# Side-chain changes in an antibody Fv designed against RimM

The target was the PRC barrel domain of ribosome maturation factor RimM from *Geobacillus thermodenitrificans*.

Target sequence: EGEYYFHEIIDCTVVTEAGETIGKVKEILTPGANDVWVVRRQDGTDALIPYIDDVVMHVDPERKIIIIRPMEGL

Starting Fv, numbered sequentially along each chain: VH: QITLKESGPTLVKPTQTLTLTCTFSGFSLSTKRVGISWIRQPPGKALEWLASIDYSDYKYNNPSLKSRLTVTKDTSKNQVVLTMTNMDPVDTATYYCARSIGRRSFLRALDIWGQGTLVTVSS VL: DIQMTQSPSSLSTSVGDRVTITCRASQDVHDLLAWYQQKPGKAPKLLIYAADDLASGVASRFSGSGSGTDFTFTISSLQPEDVATYFCQQYFIASITFGQGTKLEIK

The two are predicted to dock like this:
């Protein structure tokens, strides 16, 4: 539980627990132990969001929303 | 069976510090995404969120009260403690602790509440 | 801070009637909106989460709808045991907030 297909995560809007929008998930990287969600910001830069319990707070594929607890540098 | 129960003084004098303990059973704060929130309700009035603490010891305080509130947990005792300083008669309310268990859509919806404890602040 | 405004503040209606209560958020909360029932002297009870999902054990006459800023709570056929105050709550941000409540009575 807590596993998602790529199509469920792609295009989700990523926001912080404070309500700040980070961007939309454009790509998922699988470098090893944890997937990394590549989130495209409005300014064209990317944020790398590790899919771990302490960062990803809420995922709703149907409504295309993801809530994160921001890490330093986001 | 999941239960939460608030305990602490029911009468507090103005300027004193209120300490309330939420003791719960049937779940653990070591469980991923579990949180405890404190909410108060003055007689006949709306609910007001005070503070939350979760499984990873991440804490949130209501900004309008932030310097007055401290929330801590003791996972081994299944307890969460709220401390609220400088009590005033306007703080008279029923104080609740409530659980959230945020798998996806439950993030901070409060699925189980304690019975509440009335705290009166009076000389 | 996200303010939640309920309408109406109170209503009185008959057993069997359809009851509708609205909740408006001061900003977009997506579907992260809950509804609670509170009977006199009791703690709130969660009825609906995620705007339209029934909590476990909740009667099917209760429903919710909406997203963004405008939400509706409905009792399809009012029962005597539904006399209570109803609250909405956003949980989109960690600083959760509640509506002021709607007091429902049987006339």

All structures and binding outcomes described here were computed predictions, and none was measured experimentally.

## Light-chain F92->L

Light-chain F92->L reduced predicted binding, and the starting design remained the incumbent. In CDR-L3, the phenylalanine had rested against target V15, G19 and I67. The candidate could not be placed reliably, but leucine may have covered this nonpolar patch less well than the ring.

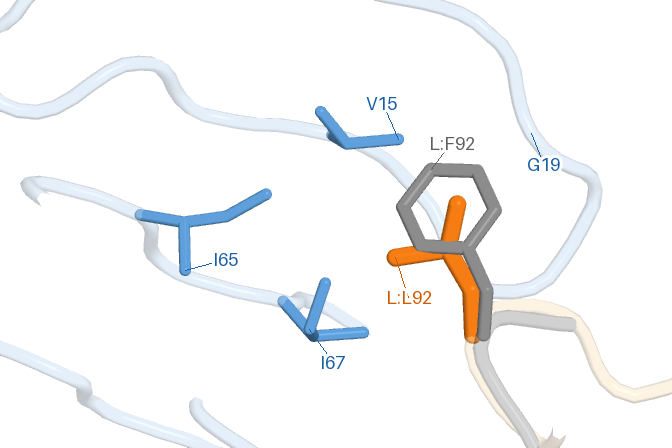
Light-chain F92->L beside target V15, G19, I65 and I67, with the old side chain gray, the new one orange and target residues blue. Throughout, dashed lines are the polar contacts of just the one model drawn; some don't hold up in repeat predictions, and the text doesn't count them.

## Heavy-chain R33->F/Y55->K/R104->V

The calculation strongly disfavored heavy-chain R33->F/Y55->K/R104->V. Heavy-chain R33 had hydrogen-bonded to the target backbone at V56 and M57, as heavy-chain Y55 had at target D53, while heavy-chain R104 had met target Y4 and H58. No dependable binding geometry emerged, and the loss could not be assigned to one change.

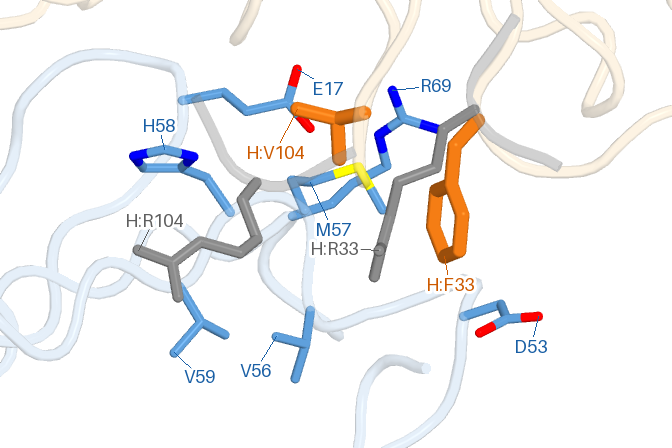
Heavy-chain R33->F/R104->V, superimposed on the incumbent's pose near target D53, V56, M57 and H58.

## Heavy-chain Y60->H and light-chain H30->Y/D31->G

Heavy-chain Y60->H with light-chain H30->Y/D31->G greatly improved predicted binding, and this candidate became the incumbent. In CDR-L1, tyrosine preserved the histidine's packing against target I65. Glycine gave up a salt bridge to target R63 but removed a negative charge near target D60. The heavy-chain change sacrificed hydrogen bonds to target E17 and R69, while heavy-chain R33 gained a salt bridge to target D53. Relief of repulsion may have contributed, although no change was tested alone.

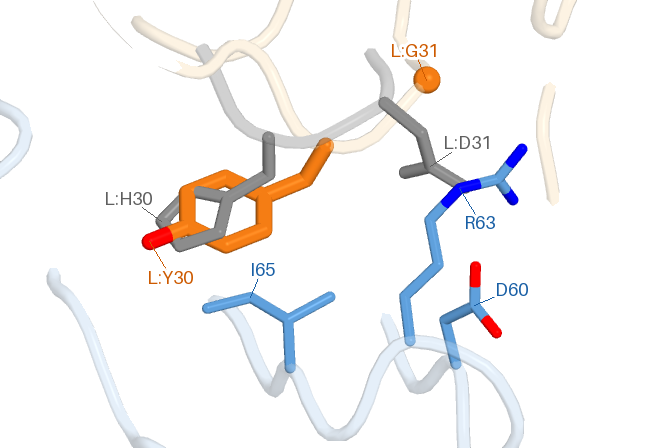
Light-chain H30->Y/D31->G beside target D60, R63 and I65.

## Heavy-chain Y58->Q/R104->S and light-chain G31->Y

A much weaker binder was expected from heavy-chain Y58->Q/R104->S with light-chain G31->Y. In the incumbent, heavy-chain Y58 and R104 lay against target R69 and E1, respectively, and light-chain G31 only grazed target R63. Lost packing or added bulk could have been responsible, but the candidate's placement was too uncertain to tell.

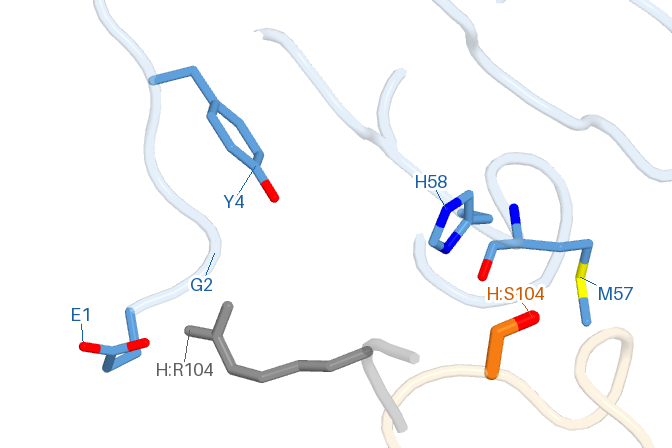
Heavy-chain R104->S, overlaid on the incumbent's pose near target E1, Y4 and H58.

## Heavy-chain R33->K/S56->V/R108->K

Predicted binding fell sharply with heavy-chain R33->K/S56->V/R108->K. Heavy-chain R33 had bonded to the backbone of target D53, V56 and M57, heavy-chain S56 to target R69, and heavy-chain R108 had paired with target E17. The new contacts could not be established. Lysine retains arginine's charge but lacks its planar array of donors, and valine has no hydroxyl, so hydrogen bonding plausibly suffered.

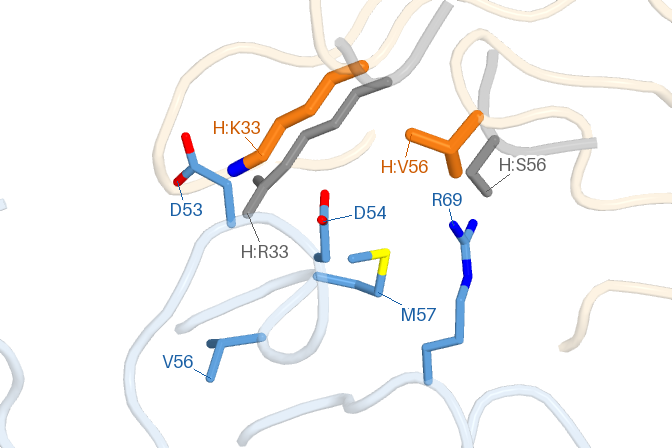
Heavy-chain R33->K/S56->V beside target D53, V56, M57 and R69.

## Heavy-chain D54->T and light-chain Y30->D/G31->D

Heavy-chain D54->T with light-chain Y30->D/G31->D was disfavored by the calculation. Target R69 lost its salt bridge with heavy-chain D54 and its hydrogen bond with heavy-chain S56. Light-chain D28 and D30 gained salt bridges to target R63, and the latter also bonded to target H58, but both new aspartates sat near target D60. Repulsion there and the losses at target R69 may have outweighed the gains.

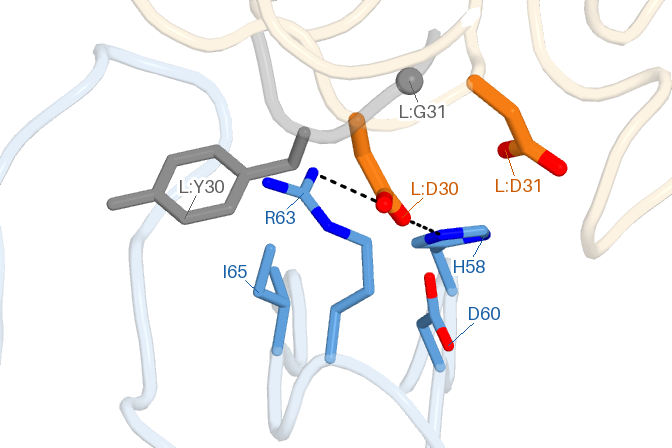
Light-chain Y30->D/G31->D beside target H58, D60, R63 and I65.

## Light-chain F92->R

Light-chain F92->R greatly reduced predicted binding. Arginine still lay against target V15 and added a hydrogen bond to the backbone of target T16, but packing with target I67 disappeared, as did that between heavy-chain R104 and target E1. Together with the leucine result, this suggested that the patch preferred an aromatic ring.

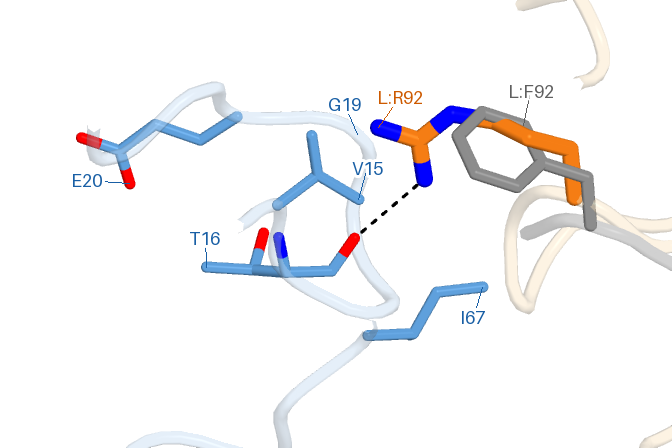
Light-chain F92->R beside target V15, T16 and I67.

## Heavy-chain Y58->D

Heavy-chain Y58->D was expected to give a much weaker binder. The CDR-H2 tyrosine had lain against target R69. Although aspartate offered a complementary charge, the complex could not be modelled with confidence, perhaps because a short carboxylate could not replace the broad face of the ring.

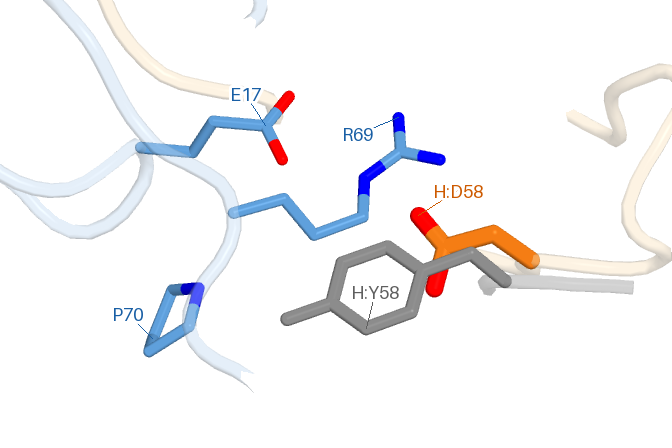
Heavy-chain Y58->D beside target E17, R69 and P70.

## Heavy-chain R104->Y and light-chain L32->T/A94->K

Combining heavy-chain R104->Y with light-chain L32->T/A94->K lowered predicted binding substantially. The original residues had contacted target E1, H58 and E17, respectively, and their replacements could not be positioned reliably. Light-chain A94 had bonded backbone to backbone, which lysine could in principle also do, so the old contacts did not identify the cause.

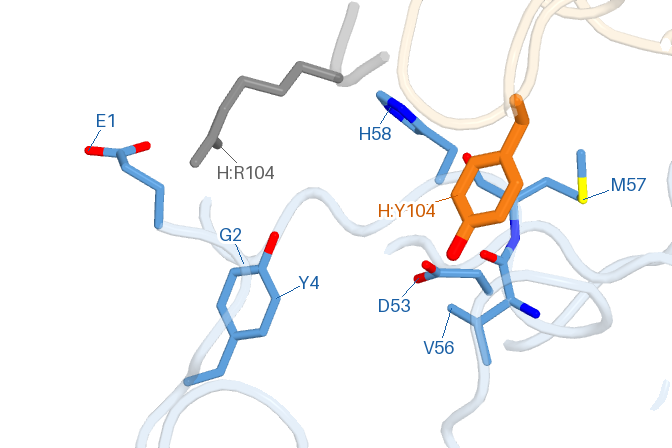
Heavy-chain R104->Y, superimposed on the incumbent's pose near target E1, Y4, M57 and H58.

## Heavy-chain R33->N/D54->Q and light-chain L32->N

Heavy-chain R33->N/D54->Q with light-chain L32->N was strongly disfavored by the calculation. Neutral amides replaced the charged partners of target D53 and R69, as well as the leucine resting on target H58. Any of these losses could have mattered, and no trustworthy arrangement was obtained to distinguish them.

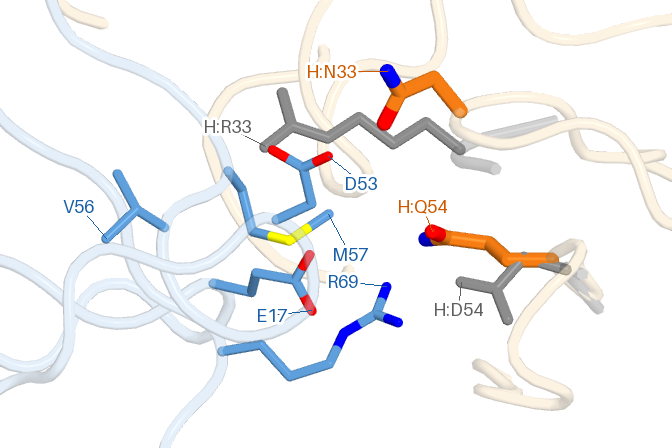
Heavy-chain R33->N/D54->Q, overlaid on the incumbent's pose near target D53, V56, M57 and R69.

## Heavy-chain Y58->R

With heavy-chain Y58->R, predicted binding was greatly reduced. Arginine formed a salt bridge to target E17 and stayed against target R69, but thereby brought like charges together. Since aspartate had also fared poorly, loss of the aromatic ring was a likelier common explanation than repulsion alone.

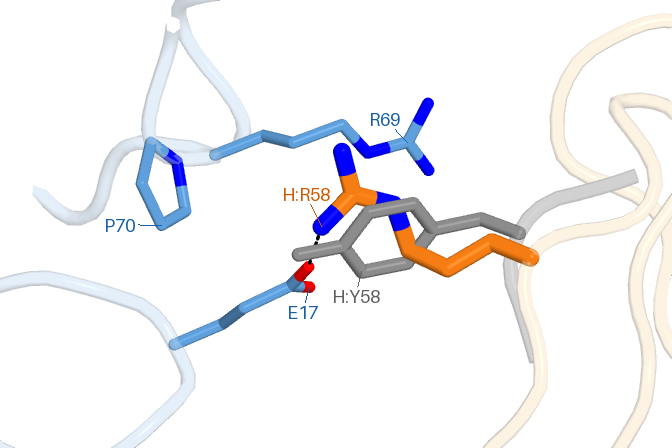
Heavy-chain Y58->R beside target E17, R69 and P70.

## Heavy-chain R104->T

The candidate carrying heavy-chain R104->T was expected to be a weaker binder. Arginine had extended from CDR-H3 to target E1, whereas threonine only brushed target M57 and H58. Reach, positive charge or both may have been useful here.

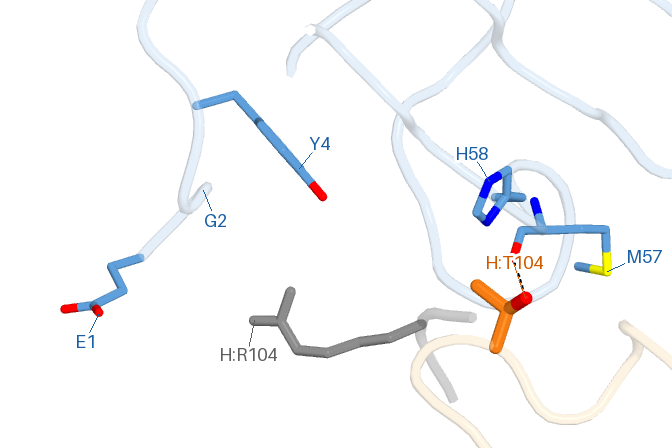
Heavy-chain R104->T beside target E1, M57 and H58.

## Heavy-chain G102->S/L107->Y and light-chain F92->M

Heavy-chain G102->S/L107->Y with light-chain F92->M reduced predicted binding. Serine gained a hydrogen bond to the backbone of target M57. Tyrosine, replacing a leucine that scarcely met target H58, bonded to target E17 and lay against target M57, H58 and I67. Methionine, however, kept only marginal contact with target V15 and I67. The added contacts may have failed to compensate for losing the phenylalanine.

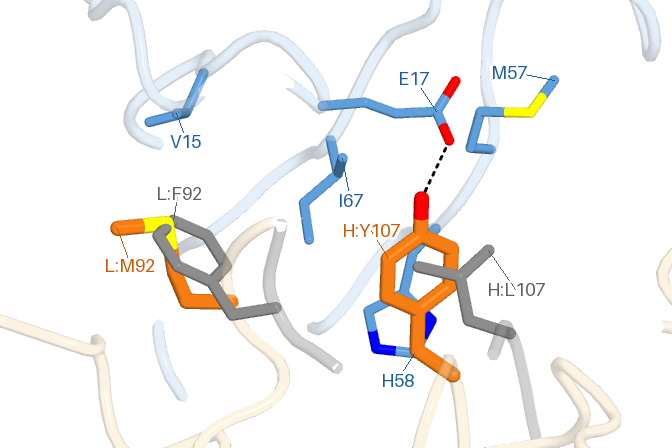
Heavy-chain L107->Y and light-chain F92->M beside target V15, E17, M57, H58 and I67.

## Heavy-chain F106->L

Heavy-chain F106->L improved predicted binding and was carried forward in the new incumbent. Neither side chain touched the target consistently. The neighbouring heavy-chain L107 settled against target H58, while heavy-chain K32 lost its salt bridge to target D53. An adjustment of CDR-H3 was possible, but the contacts did not clearly explain the gain.

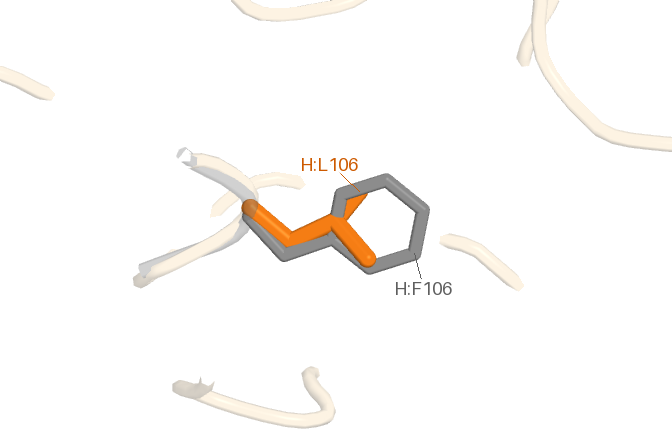
Heavy-chain F106->L, with no target residue near enough to be drawn.

## Heavy-chain R103->K/R104->K and light-chain I93->T

Predicted binding was essentially unchanged by heavy-chain R103->K/R104->K with light-chain I93->T, so the incumbent was retained. Heavy-chain position 103 had no persistent contact before or after. Heavy-chain K104 grazed target H58 instead of resting on target E1, and threonine loosened the contact with target A18. New packing between heavy-chain L107 and target M57, or the conserved charges, may have limited the cost.

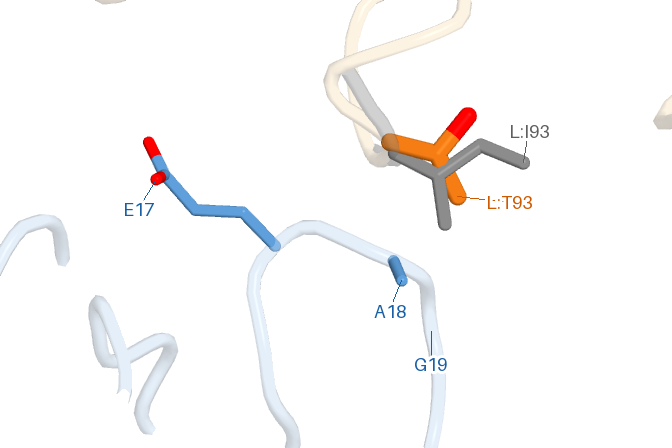
Light-chain I93->T beside target E17, A18 and G19.

## Heavy-chain S56->W

The calculation strongly disfavored heavy-chain S56->W. Tryptophan exchanged the serine's hydrogen bond to target R69 for packing against target D53 and D54, and heavy-chain Y55 lost its bond to target D54. Heavy-chain K32 regained its salt bridge and heavy-chain L107 met target M57, but these gains apparently could not offset disruption of the CDR-H2 polar network.

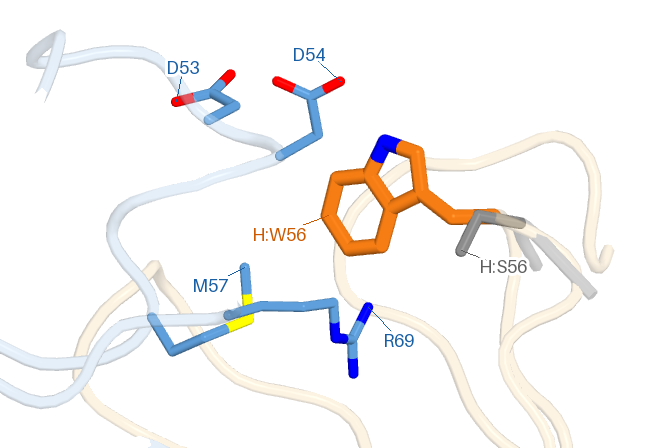
Heavy-chain S56->W beside target D53, D54 and R69.

## Heavy-chain R33->K/R104->G and light-chain F92->L

Heavy-chain R33->K/R104->G with light-chain F92->L was expected to yield a much weaker binder. Lysine kept hydrogen bonds to the target backbone at V56 and M57 but not D53. Glycine lost contact with target E1 while bonding through its backbone to target H58, and leucine retained target I67 but lost target V15 and I65. Heavy-chain K32 and light-chain A50 gained contacts with target D53 and R63, respectively, which seemingly did not compensate.

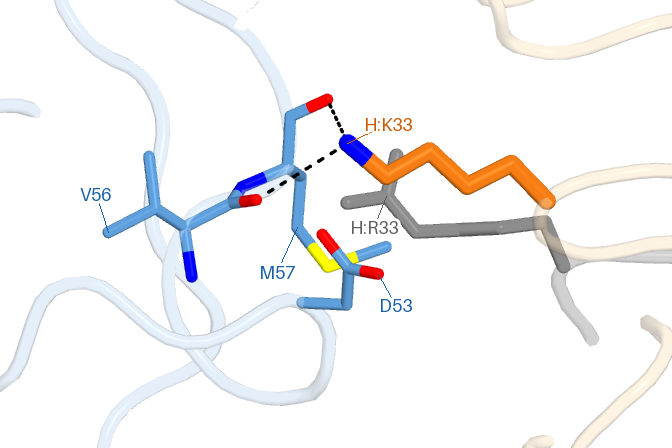
Heavy-chain R33->K beside target D53, V56 and M57.

## The resulting design and the target's preferences

The best design carried heavy-chain Y60->H/F106->L and light-chain H30->Y/D31->G. Its predicted binding was greatly improved over the start, and its interface was modelled with moderate confidence.

Final sequence: VH: QITLKESGPTLVKPTQTLTLTCTFSGFSLSTKRVGISWIRQPPGKALEWLASIDYSDYKHNNPSLKSRLTVTKDTSKNQVVLTMTNMDPVDTATYYCARSIGRRSLLRALDIWGQGTLVTVSS VL: DIQMTQSPSSLSTSVGDRVTITCRASQDVYGLLAWYQQKPGKAPKLLIYAADDLASGVASRFSGSGSGTDFTFTISSLQPEDVATYFCQQYFIASITFGQGTKLEIK

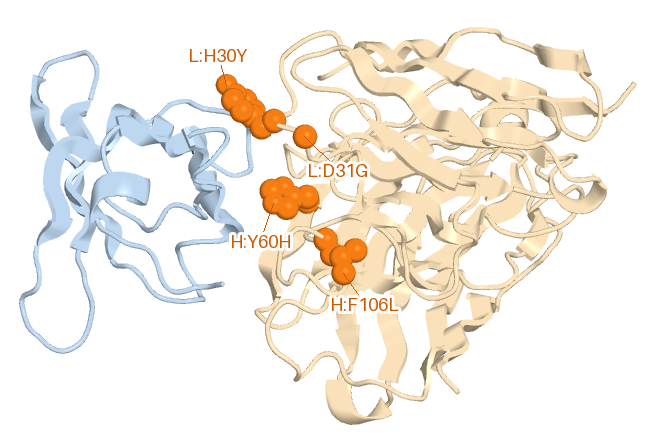
The final complex, with the target pale blue, the binder pale orange and side chains differing from the start as orange spheres.

The predictions favored aromatic side chains at two sites: light-chain F92 over target V15, I65 and I67, and heavy-chain Y58 against target R69. They also favored a small hydrogen-bonding residue at heavy-chain S56 and a long, probably basic one at heavy-chain R104. Single changes supported each of these, along with leucine over phenylalanine at heavy-chain position 106.

Less certainly, because the evidence came from combined changes, they favored heavy-chain R33 against the target backbone, heavy-chain D54 and R108 opposite target R69 and E17, and light-chain Y30 and L32 against target I65 and H58. They argued against acidic CDR-L1 residues near target D60, bulk at heavy-chain position 56 and either charge at heavy-chain position 58. In these calculations, new hydrogen bonds or salt bridges did not make up for losing the ring of light-chain F92 or heavy-chain Y58.